The target was a phage tail assembly chaperone from Clostridium.

Target sequence: MTNALDLLLGNEELLQKPSKEFIVRRLSRGDVEFKLTLEAVTMNQFKHIQQMCTDKRGTVDAIGVQVMLLTYGVREFNNKLAENKDKLQDTFTKLGVANSEGLVQKVLLPGEISTIASEITDLSGFGG

Starting binder sequence: MELTREELIKEFRKYGREAKRFAKRHGDDEARMIAFAMTFLAIALELGLVNSEEEFEGYNEQFQDLLKEFEELVKEN

Computed backbone of the complex, before any changes:
Amino acid sequence: MTNALDLLLGNEELLQKPSKEFIVRRLSRGDVEFKLTLEAVTMNQFKHIQQMCTDKRGTVDAIGVQVMLLTYGVREFNNKLAENKDKLQDTFTKLGVANSEGLVQKVLLPGEISTIASEITDLSGFGG
Amino acid sequence: MELTREELIKEFRKYGREAKRFAKRHGDDEARMIAFAMTFLAIALELGLVNSEEEFEGYNEQFQDLLKEFEELVKEN
Repeated sequence: MTNALDLLLGNEELLQKPSKEFIVRRLSRGDVEFKLTLEAVTMNQFKHIQQMCTDKRGTVDAIGVQVMLLTYGVREFNNKLAENKDKLQDTFTKLGVANSEGLVQKVLLPGEISTIASEITDLSGFGG
Repeated sequence: MELTREELIKEFRKYGREAKRFAKRHGDDEARMIAFAMTFLAIALELGLVNSEEEFEGYNEQFQDLLKEFEELVKEN
């Protein structure tokens, strides 16, 4: 039996974050799909969301959590990625939004945001 | 009686799933938000992000509040 650490060291591609494609049907036109790349969030990102969106009594701003999950977990909306810098700034300007949180809420319906947030949570290994 | 950490996680997960099923069956947006909140709080507890006794007691109280809200939705249907 190969030890789990031996498997990891022999297969470094296992360190890549889980991801999947998600198609927003409402925004797709004919054979042109409105395609988003969903990625797992990191532990630090989840901790930051928890710190920003819950208080000491556990009161949750559920909409805030969902939106922040999308800003971290949807590659095309993540303004921390160098590859997105110019495109996102142009998009913010043209759509009159200040940041990725505004972009998410301008582009997507609440049900779409909720569905995508759940997919990101599942990708992050929190299943349930 | 106050739930232990393990028990509270189990209850959040249980009712998160129940609220999710209810929301899907009835198209109920409030139940969907309750389900999401329950699941998120369970994850926060599982990850050890709730570190003080005061915070843990608050999460226990929040569970009871969310459960009460969910039970009221169920009675209406």

Every structure here was predicted, and every binding outcome was inferred from those structures rather than measured.

The first candidate, F36Y, was expected to be a much weaker binder than the starting design. F36, on binder helix 2, had rested against target A62, V65, Q66 and L69. Tyrosine lost the A62 contact and formed a hydrogen bond to target T121, which may have been poor compensation for bringing a hydroxyl into a largely nonpolar patch.

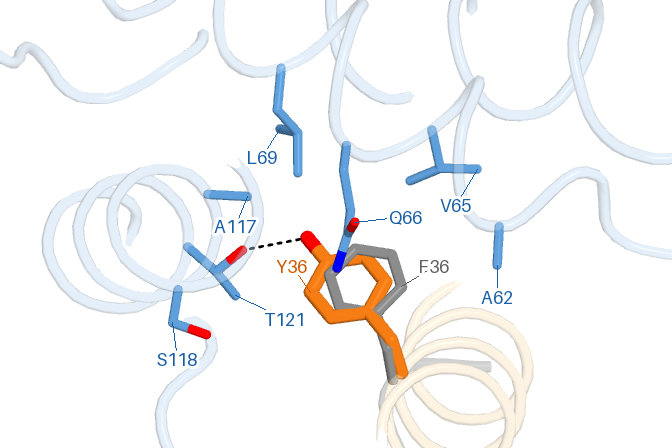
F36Y near target A62, V65, Q66, L69 and T121, with the old side chain gray, the new one orange and target residues blue. In every panel, a dashed line is a polar contact in that particular model; the text goes by what most predictions agree on, which may be fewer bonds.

With Y59M, on binder helix 3, computed binding went down sharply. The tyrosine had made a hydrogen bond to target Q50 and lain against target G58, whereas the methionine variant could not be placed reliably on the target. Both the hydroxyl and the rigid ring that positioned it may have mattered.

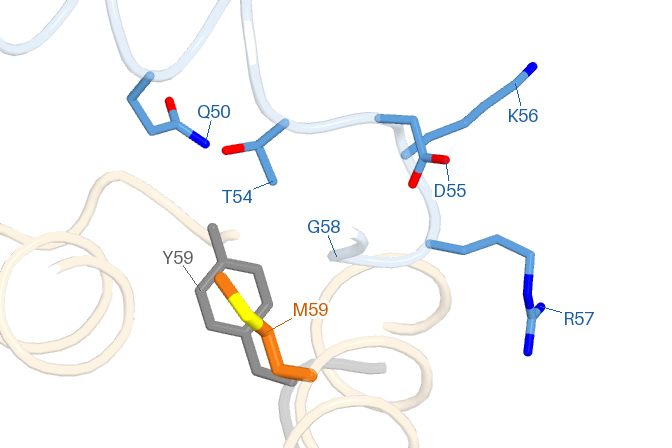
Y59M beside target Q50 and the loop from T54 to G58.

F40V+I43M+G58Q was predicted to diminish binding greatly. On binder helix 2, F40 had sat among target F46, I49, Q50, T54 and V65, and I43 against target F46 and F126. Binder G58, on helix 3, had only grazed target K56 and R57. No dependable complex emerged. Removing the well-surrounded ring was a plausible cause, but the three changes could not be separated.

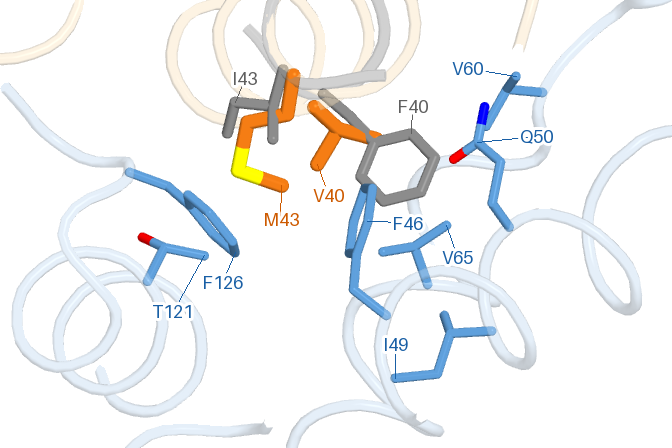
F40V and I43M among target F46, I49, Q50, V65 and F126.

For Q62K, on binder helix 3, the predicted effect was negative. Lysine kept the glutamine's contact with target G58 and also reached target T59, making a hydrogen bond there. These added contacts did not explain the decline.

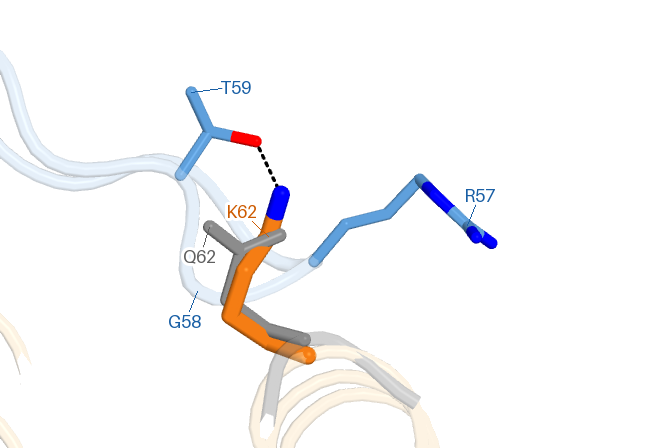
Q62K next to target R57, G58 and T59.

F40Q was predicted to be strongly deleterious. Where phenylalanine had nestled among target F46, I49 and V65, glutamine left the binding arrangement uncertain. An amide is costly to remove from water unless it finds hydrogen-bonding partners, which probably made it a poor match for this hydrophobic site.

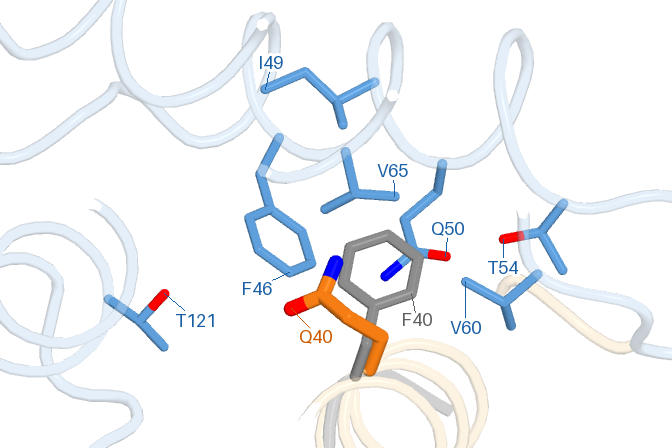
F40Q with target F46, I49, Q50, T54 and V65.

The change I43T left computed binding about the same. Threonine touched target F46 and F126 just as isoleucine had, suggesting that this binder position did not need a large hydrophobic side chain despite its aromatic neighbours.

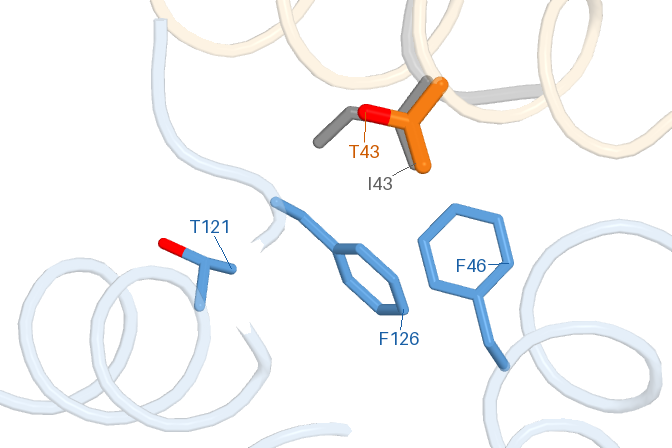
I43T beside target F46, T121 and F126.

E61Q, on binder helix 3, was predicted to be neutral. The glutamate's salt bridge with target R57 gave way to a glancing contact. Water competes well for charged groups, so this ion pair may have contributed little.

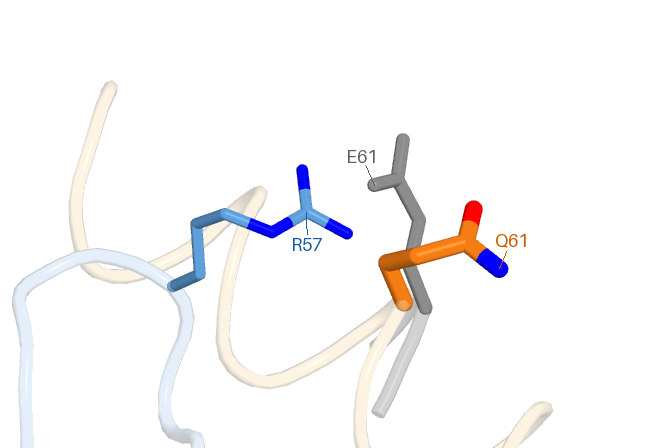
E61Q and target R57.

The candidate M33R was expected to be a weaker binder. On binder helix 2, methionine had brushed target A62, Q66 and S114, while arginine retained only a faint contact with A62. Such sparse contacts explained little, although a charge without a partner may have been unfavourable here.

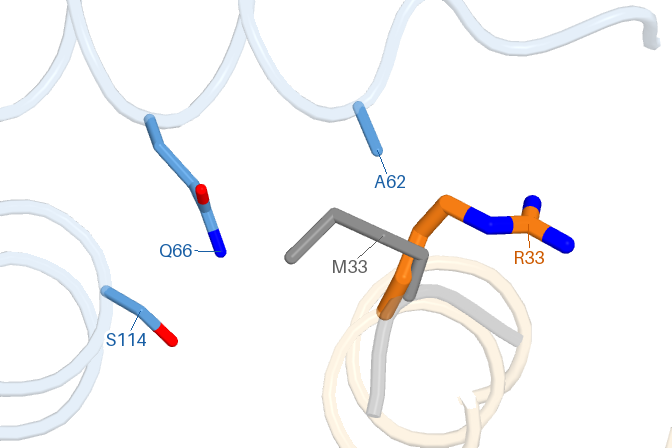
M33R near target A62, Q66 and S114.

I43A was predicted to boost binding, and it replaced the starting sequence as the best design so far. Alanine still met target F46 and F126. Nearby, binder T39 gained a contact with target G127, while binder L47 lost its contact with F126. A side chain smaller than either isoleucine or threonine may have let helix 2 settle more comfortably against the end of the target chain.

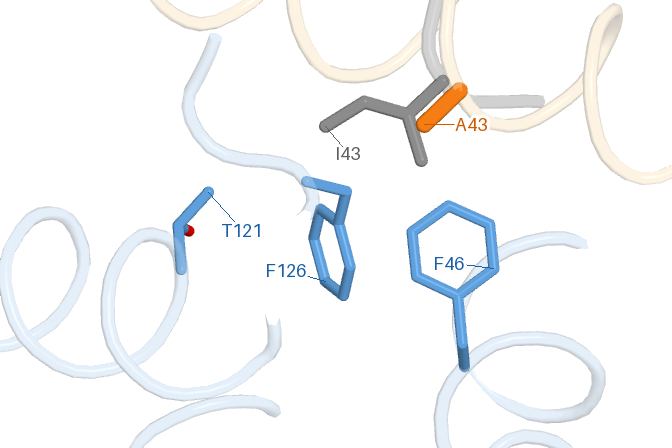
I43A beside target F46, T121 and F126.

Adding E55M to the I43A design had essentially no predicted effect, and the change was not kept. This helix 3 position exchanged a contact with target K56 for one with target G58. Elsewhere, gains such as binder F36 meeting target A117 may have balanced losses such as the salt bridge from binder E61 to target R57.

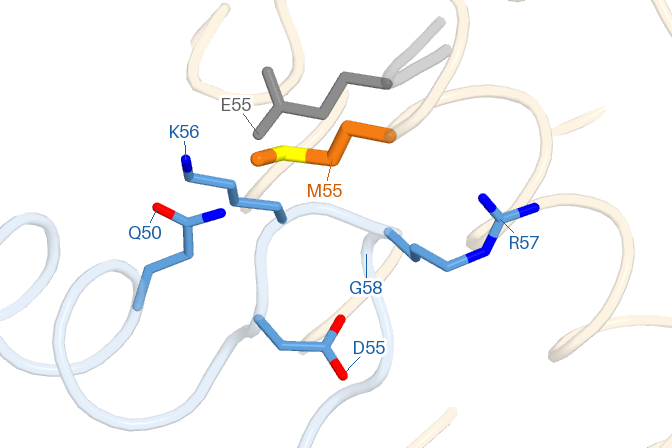
E55M near target Q50, K56, R57 and G58.

With M33F, computed binding went up, making M33F+I43A the best design so far. In the I43A design, methionine had rested on target A62 and Q66; phenylalanine kept both and reached target I63. A broad nonpolar ring plausibly covered this helical surface better than methionine or arginine could. Among other shifts, binder K20 gained a salt bridge with target D122 and binder F36 reached target A117, while some contacts with the target's T54 to G58 loop disappeared.

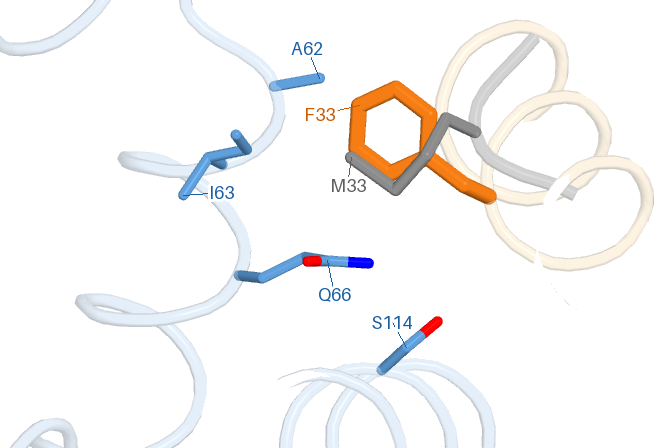
M33F with target A62, I63, Q66 and S114.

The predicted effect of F40Y+A44I+D65E was strongly negative. Tyrosine retained target F46, V60 and V65 but lost I49 and Q50. Binder I44 pressed against target F46 and Q50, which alanine had scarcely reached, while binder L49 lost both and binder A43 lost F46. Binder position 65 had no lasting target contact in either form. Crowding around F46 was a reasonable interpretation, though no single change could be blamed.

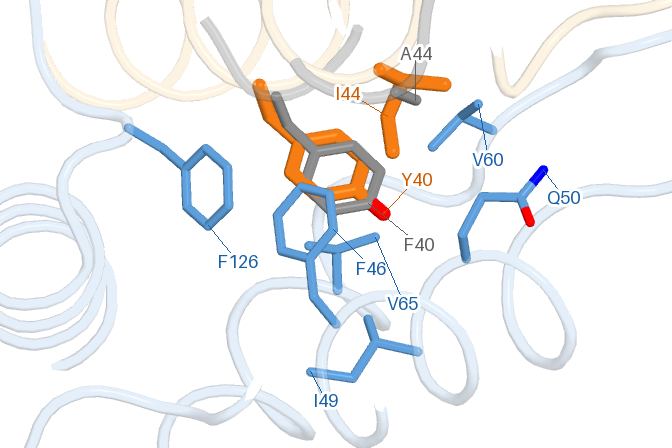
F40Y and A44I among target F46, I49, Q50, V60 and V65.

F36Q+T39W+L49S was expected to be a far weaker binder. Binder F36 had covered target V65, Q66, L69 and A117, binder T39 had met target G127, and L49, in a binder loop, had lain across target F46, K47 and Q50. The candidate's position on the target was unresolved. Making two hydrophobic residues polar could have been responsible, as could the bulk of tryptophan.

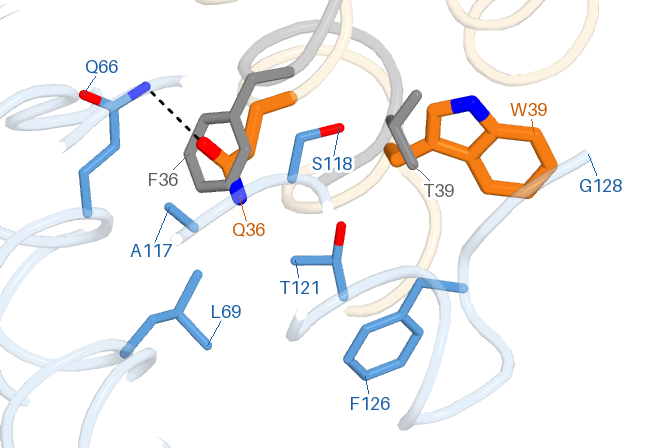
F36Q and T39W near target Q66, L69, A117, T121 and F126.

For E55K+Y59T+E72K, all on binder helix 3, computed binding fell steeply. Binder K55 kept the contact with target G58, and position 72 made no persistent contact before or after. Threonine lost the tyrosine's hydrogen bond to target Q50 and its contact with V60, and only skimmed G58. Binder T39 also parted from target G127. The contacts pointed toward position 59, without excluding an effect of the charge reversals.

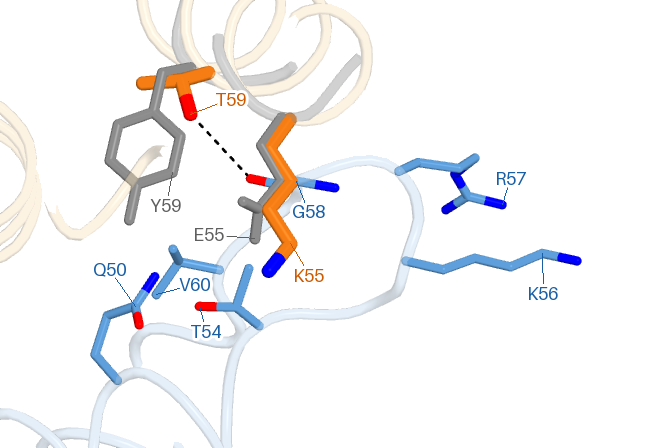
E55K and Y59T beside target Q50, K56, G58 and V60.

L41F+E54Q+G58A was predicted to be beneficial, and all three changes joined the best design so far. Binder F41, on helix 2, kept the contact with target V60, as Q54, on helix 3, did with target R57. Binder A58 sat against target G58, which glycine had only approached. Binder E55 gained a hydrogen bond to target Q50, and binder L47 and Q62 reached target F126 and T59, respectively, although other contacts were lost, including binder F40 with target I49. Alanine may have filled a gap and steadied its helix, but the gain could be assigned only to the combination.

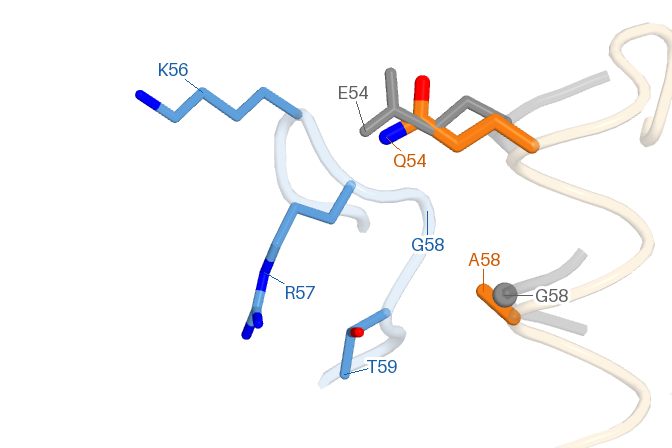
E54Q and G58A alongside target K56, R57, G58 and T59.

Y59T alone was predicted to diminish binding severely. Tyrosine had bridged target Q50, through a hydrogen bond, and target V60; with threonine, the complex could not be modelled with confidence. Threonine also carries a hydroxyl but was probably too short to span this gap, which supported the suspicion that it had harmed the earlier triple change.

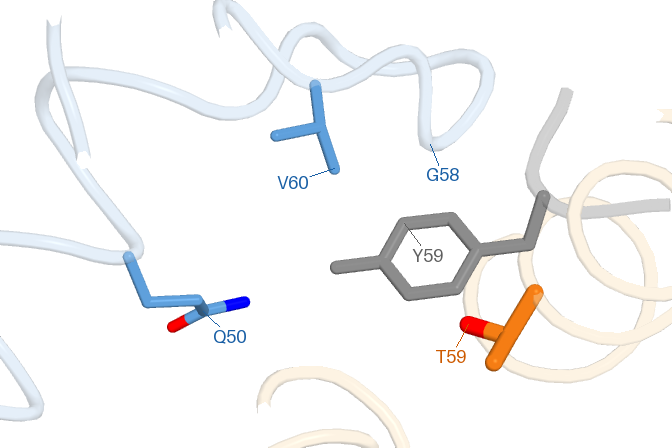
Y59T with target Q50, G58 and V60.

The best design overall carried M33F+L41F+I43A+E54Q+G58A. It was expected to be a much stronger binder than the starting design, and its interface was predicted with confidence.

Final binder sequence: MELTREELIKEFRKYGREAKRFAKRHGDDEARFIAFAMTFFAAALELGLVNSEQEFEAYNEQFQDLLKEFEELVKEN

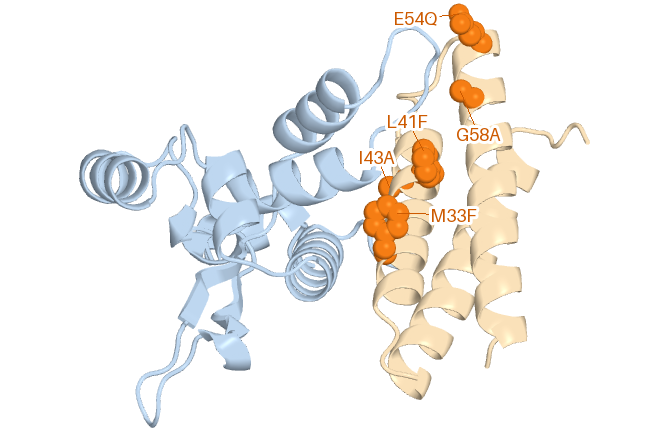
The whole final complex, with the target pale blue, the binder pale orange and side chains that differ from the start as orange spheres.

The predictions favoured a binder with a hydrophobic face on helix 2: phenylalanine at 40 against target F46, Q50 and V65, at 36 against target V65, Q66, L69 and A117, and at 33 against target A62, I63 and Q66. Binder position 43 did best with a small alanine, while binder L47 and L49 completed the cover over target F46. On helix 3, binder Y59 appeared to supply the reach and hydroxyl that suited target Q50. Binder F41, Q54 and A58 were favoured as a set along the target's R57 to V60 loop. Binder R13 and K20 made polar links to the target's F126 backbone and D122, respectively, but their importance was untested.

The predictions argued against tyrosine at binder position 36, glutamine at 40, arginine at 33, lysine at 62, and methionine or threonine at 59, and less directly against added bulk at 40 and 44 together. Overall, they favoured well-fitted nonpolar side chains and the retention of Y59, whereas a new hydrogen bond did not by itself ensure stronger computed binding.